A phenylalanine lying between two nearby aspartates stands out at the binding site of this target, a DUF4351 domain-containing protein from Gammaproteobacteria.

Target: MALFGYLIIRDPAVHSMLAERVISWTEEWKQDGILLGEAKTLRRLLNRRFGPLSEDIEGKISQATEQQLELWVDNFVDAKTLAEVSKS

Starting design, a 72-residue minibinder: SEIETSRGEVRDAREIHASPVRAYRETQAELEAEGSEEEAEEKRDQLERRGRFIQTIGRAADRLAEQLAAMQ

Backbone model:
């Protein structure tokens, strides 16, 4: 925003603080983006084969680790049911 | 049809595979430009995570393509 940019230009201490905050926020988004992208991938595959996902499956995907999502993508290939995908 | 669903799955998996490859290359370029060891370590972690996913979706796409070929 214009006021935000104005403050950055005129106050080096504010500029440094905001720059550090932006860097930290960017790193947080990148981490979230990787996990969210993997979850989105699995949902896209599941929706095509099985149609709309139940709340139970959506909950599992939302709370899954990256390792679980990777496993579930592998399980998907031969899965005949949603339950077969989310087996550990 | 089962064949049409399988074709869609192969197309989906290959499209999904391409995006992480681009992100991997972008992170790799950022790492080469990074001067801070702390930030370089974070970029290396991102490369490892993206690389594992690239391999996972690539294997899945290949296996889905094999299933499709068996149907035809």
């Amino acid at each position: 925003m214009a006021l935000f940019g104005y403050l950055i230009i005129r106050d080096p201490a504010v500029h440094s603080m905001l720059a550090e905050r932006v860097i930290s926020w960017t790193e947080e988004w990148k981490q979230d983006g990787i996990l969210l992208g993997e979850a989105k991938t699995l949902r896209r595959l599941l929706n095509r084969r099985f149609g709309p996902l139940s709340e139970d499956i959506e909950g599992k995907i939302s709370q899954a680790t990256e390792q679980q999502l990777e496993l579930w993508v592998d399980n998907f290939v031969d899965a005949k049911t949603l339950a077969e995908v989310s087996k550990s | 049809s089962e064949i049409e669903t399988s074709r869609g799955e192969v197309r989906d998996a290959r499209e999904i595979h391409a995006s992480p490859v681009r992100a991997y290359r972008e992170t790799q370029a950022e790492l080469e430009a990074e001067g801070s060891e702390e930030e370089a370590e974070e970029k290396r972690d991102q490369l490892e995570r993206r690389g594992r996913f690239i391999q996972t979706i690539g294997r899945a796409a290949d296996r889905l393509a094999e299933q499709l070929a068996a149907m035809q």

Every structure and outcome here is computed, and none has been tested experimentally.

## Round 1: R63→E

Problem: Binder R63, on helix 2, salt-bridges target D74 and D78, hydrogen-bonds D74's backbone and touches V77. Does R63→E hold the target as well as before?

Solution: No, its predicted hold is far weaker. Only the V77 contact survives, and the target's aspartates probably repel glutamate.

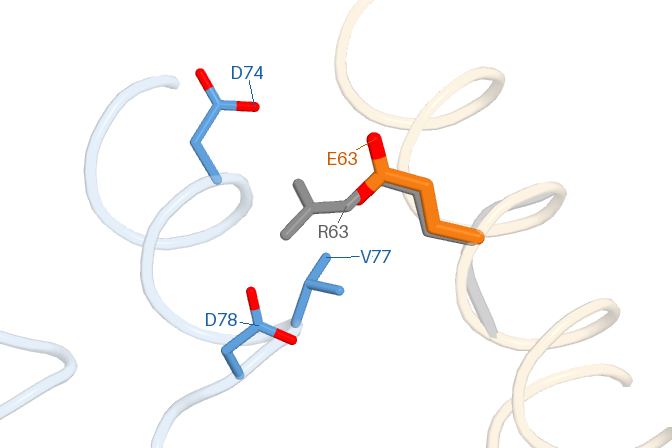
R63→E beside target D74, V77 and D78, with the old side chain gray, the new orange and target residues blue. Throughout, dashed lines are the polar contacts of just the one model drawn; a bond that most other predictions lack is treated as absent in the text.

## Round 2: A60→M

Problem: Binder A60, on helix 2, grazes target V73 and V77. Is A60→M worse at binding than the starting design?

Solution: Yes, it is predicted to be far worse. Methionine presses against both valines and target L45, but binder R49 loses its salt bridge to target E66. The bulk may disturb the fit.

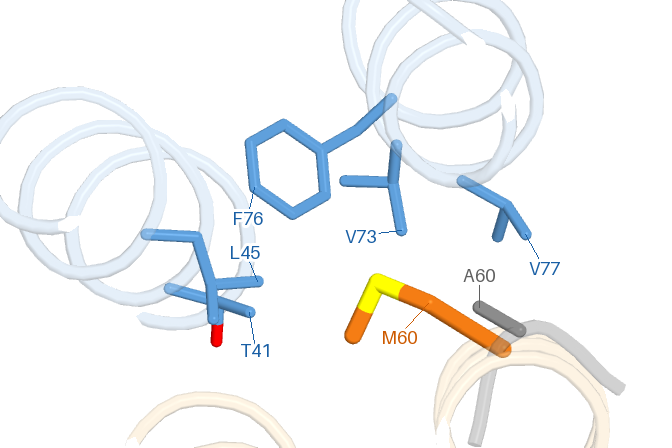
A60→M beside target T41, L45, V73, F76 and V77.

## Round 3: I16→W

Problem: Binder I16, on helix 1, rests against target T41 and R44. Is I16→W a gain or a loss for binding?

Solution: A predicted loss. Tryptophan also reaches target K40, but binder R63 loses its hydrogen bond to the target backbone, suggesting that the large ring unsettles distant contacts.

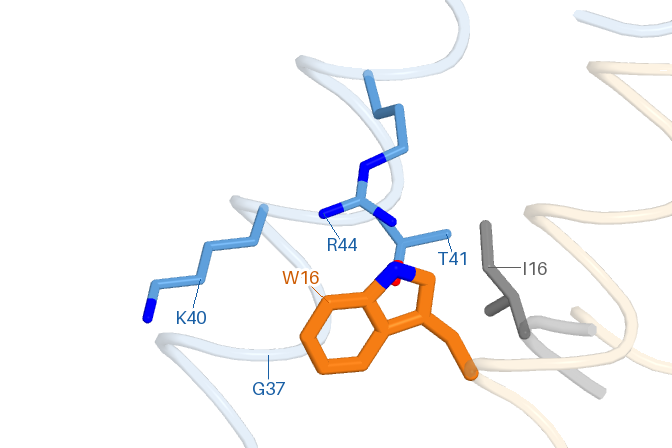
I16→W beside target G37, K40, T41 and R44.

## Round 4: R49→V

Problem: Binder R49, on helix 2, touches target I34 and salt-bridges E66. Does R49→V hold on more tightly?

Solution: Seemingly not; its modelled grip loosens. Valine touches both residues but cannot pair with E66's charge, a likely cause.

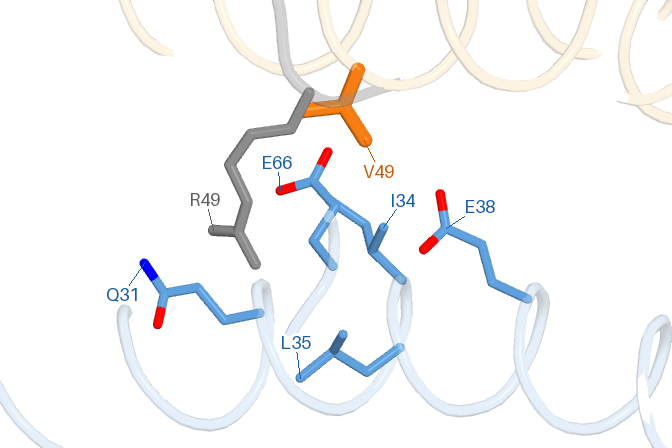
R49→V beside target I34, E38 and E66.

## Round 5: D12→E

Problem: Binder D12, on helix 1, salt-bridges target R44 and R48. D12→E: good idea or bad for binding?

Solution: Neither, really; predicted binding holds steady. The longer acid keeps both bridges, probably because arginines are flexible. The starting design stays.

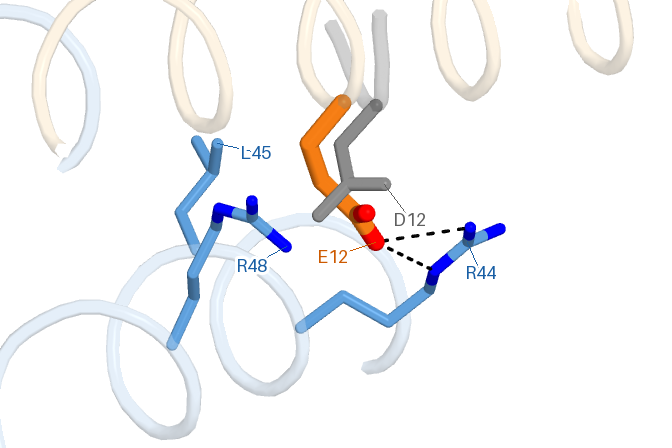
D12→E beside target R44, L45 and R48.

## Round 6: R63→I

Problem: Binder R63 pairs with target D74 and D78 while leaning on V77. What is R63→I likely to do to binding?

Solution: It is expected to diminish it greatly. The binder shifts, and isoleucine touches only V77. Since neutral and acidic replacements both fare badly, arginine's charge and hydrogen bonding probably matter.

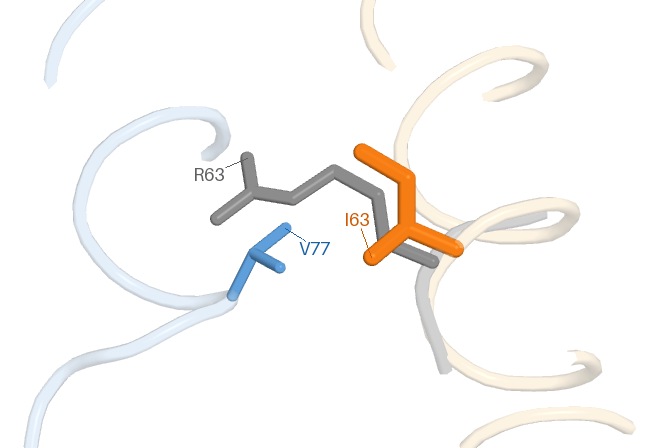
R63→I beside target V77, with the old binder laid onto the new pose.

## Round 7: Q67→W

Problem: Binder Q67, on helix 2, hydrogen-bonds target D78 and V77's backbone. Does Q67→W hold on as well as before?

Solution: No, its computed hold is far poorer. The variant cannot be placed reliably, so its contacts are unknown; the ring may be unable to reproduce glutamine's bonds.

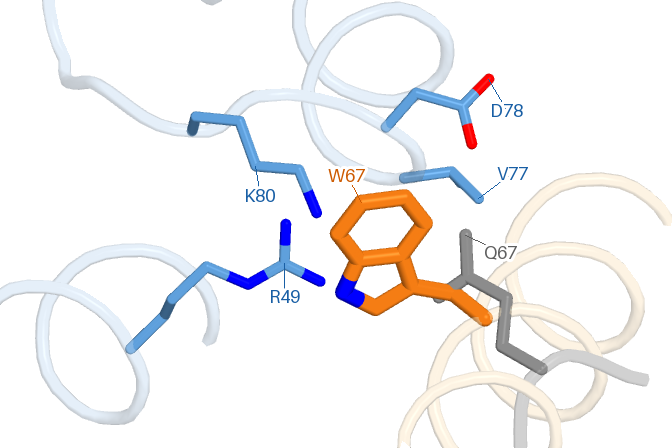
Q67→W laid onto the earlier pose, beside target R49, V77, D78 and K80.

## Round 8: Q67→E

Problem: Binder Q67 meets target V77 and D78 through its amide. Is the similarly sized Q67→E worse at binding?

Solution: Yes, far worse in the prediction, again without a dependable placement. Glutamate normally donates no side-chain hydrogen bonds, so both replacements suggest that the amide matters.

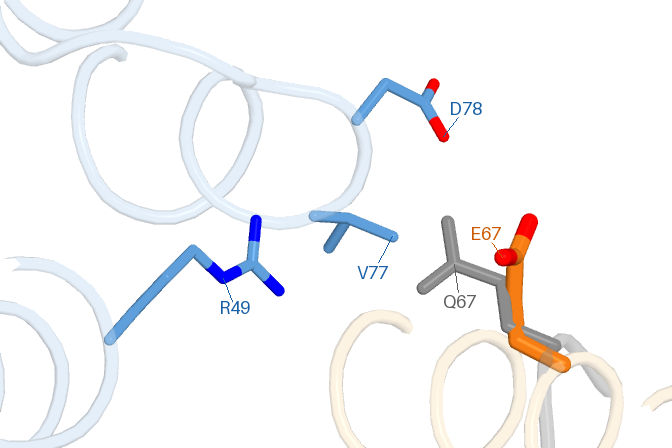
Q67→E beside target R49, V77 and D78.

## Round 9: H17→F

Problem: Binder H17, on helix 1, has no consistent target partner. Would you call H17→F a gain or a loss?

Solution: A large predicted loss, leaving the binder's position uncertain. The contacts do not explain it.

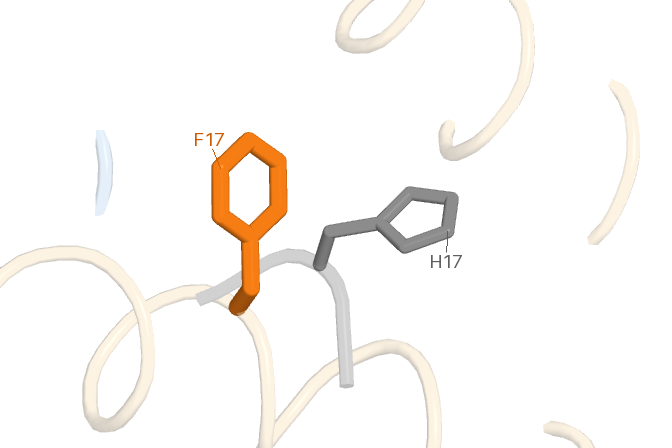
H17→F laid onto the earlier pose, with no target residue close enough to draw.

## Round 10: T56→V

Problem: Binder T56, on helix 2, lies against target E70 and V73. Does T56→V grip more tightly?

Solution: Yes, according to the prediction, and V56 is carried forward. Valine keeps both contacts, and a methyl in place of the hydroxyl probably suits nonpolar V73. Binder E15, I16 and E26 now reach target R21, W25 and K30 respectively, although binder R59 loses its bridge to target D74.

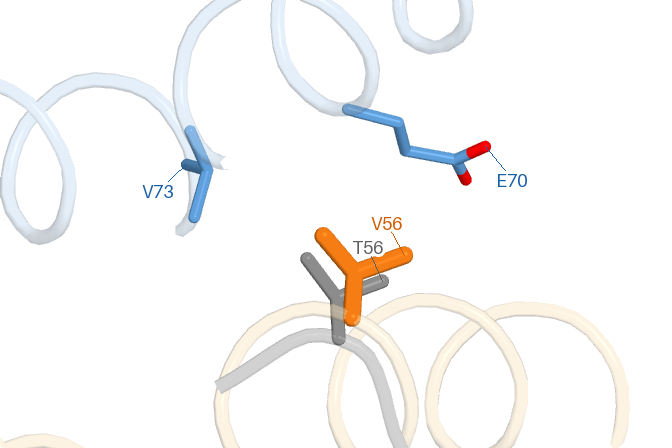
T56→V beside target E70 and V73, with the old binder laid onto the new pose.

## Round 11: E9→R

Problem: Binder E9, on helix 1, salt-bridges target R49. E9→R: good idea or bad?

Solution: Neither; computed binding roughly matches the best design so far, so E9 stays. Arginine touches target R49 despite their like charges. A new bridge from binder E15 to target R48 may compensate.

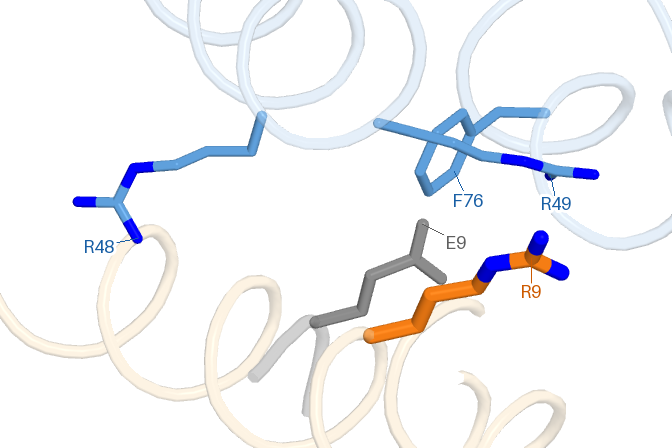
E9→R beside target R48, R49 and F76.

## Round 12: A13→N

Problem: Binder A13, on helix 1, just brushes target L45. What is A13→N likely to do?

Solution: Predicted binding falls sharply, and no reliable arrangement emerges. A larger, polar side chain may fit poorly beside leucine.

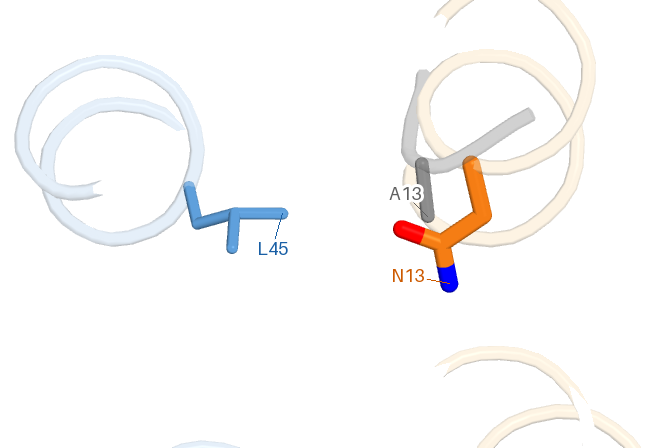
A13→N laid onto the earlier pose, beside target L45.

## Round 13: Y24→D

Problem: Binder Y24, on helix 1, makes no lasting target contact. Does Y24→D hold on as well as before?

Solution: No, its modelled hold is much weaker. Aspartate finds no partner either, while the binder shifts and its E9 leaves target R49. Direct contacts offer no explanation; tyrosine may support the binder's own fold.

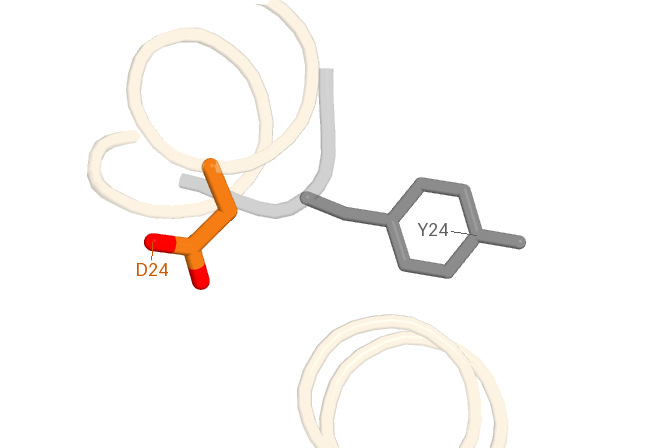
Y24→D, with the old binder laid onto the new pose and no target residue nearby.

## Round 14: P20→V

Problem: Binder P20, on helix 1, sits against target W29. Is P20→V worse at binding than the best design so far?

Solution: No, it is predicted to be better, and V20 is carried forward. Valine keeps that contact, while binder E9 reaches target F76 and binder S19 reaches target V22. Binder I16 and F53 lose some packing. Removing proline may relax the helix while preserving a nonpolar surface for the ring.

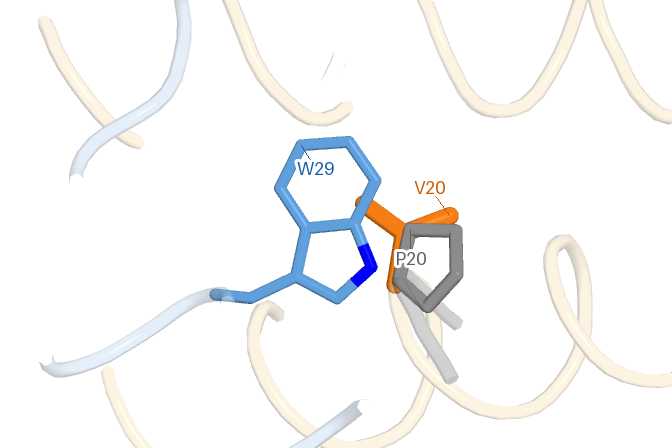
P20→V beside target W29.

## Round 15: E9→L

Problem: Binder E9 now touches target R48 and F76 and salt-bridges target R49. Is E9→L a gain or a loss?

Solution: A predicted wash, so E9 remains. Leucine nestles against target L45, R48, R49 and F76, perhaps offsetting the lost bridge. As with arginine, the negative charge seems dispensable.

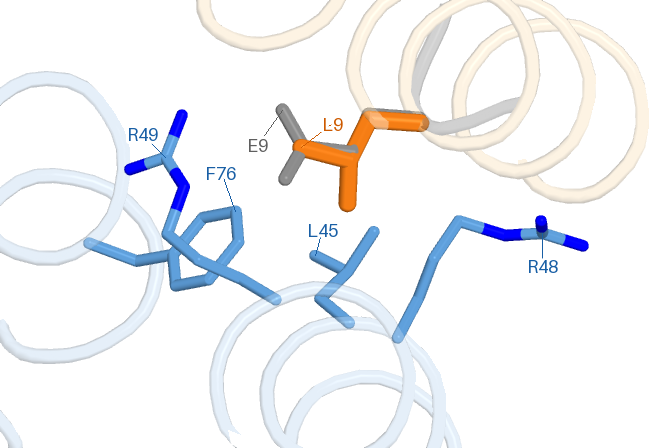
E9→L beside target L45, R48, R49 and F76.

## Round 16: R49→I

Problem: Binder R49 still touches target I34 and bridges to E66. Does R49→I hold on more tightly?

Solution: Seemingly not; its predicted grip loosens. Isoleucine touches both residues, and binder D12 and E15 gain bridges to target R44. As with valine, losing the charge pairing with E66 is the likely cost.

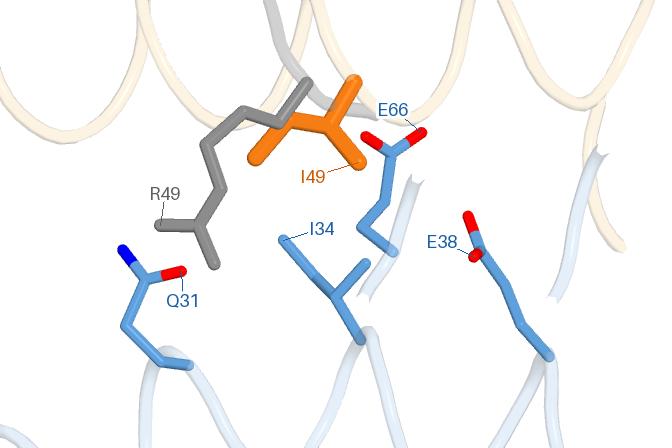
R49→I beside target Q31, I34, E38 and E66.

## What the predictions favor

The best design overall, T56→V + P20→V, is predicted to bind far better than the start, with a confidently modelled interface.

Final design: SEIETSRGEVRDAREIHASVVRAYRETQAELEAEGSEEEAEEKRDQLERRGRFIQVIGRAADRLAEQLAAMQ

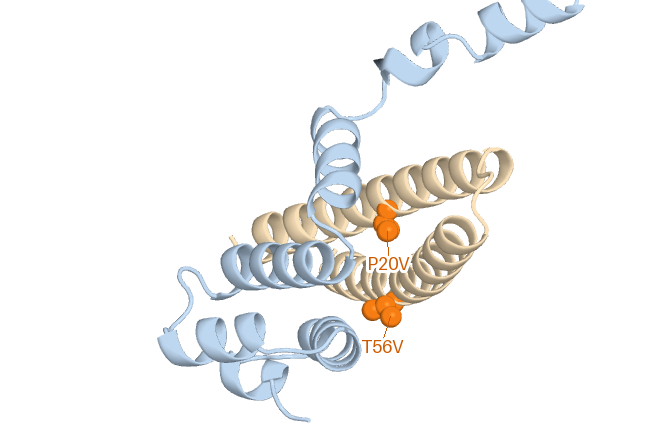
The final complex, target pale blue and binder pale orange, with substituted side chains as orange spheres.

On binder helix 2, the predictions favor partners for the target's acids: arginine at 63 for D74 and D78, glutamine at 67 for D78 and the neighboring backbone, and arginine at 49 for E66. They favor compact, nonpolar valines at binder 56 and 20, against target V73 and W29 respectively. Binder position 12 accepts either acid, and position 9 tolerates glutamate, arginine or leucine.

They disfavor bulky replacements at binder 16 and 60, and asparagine at 13. They also favor keeping binder H17 and Y24, even though neither steadily touches the target.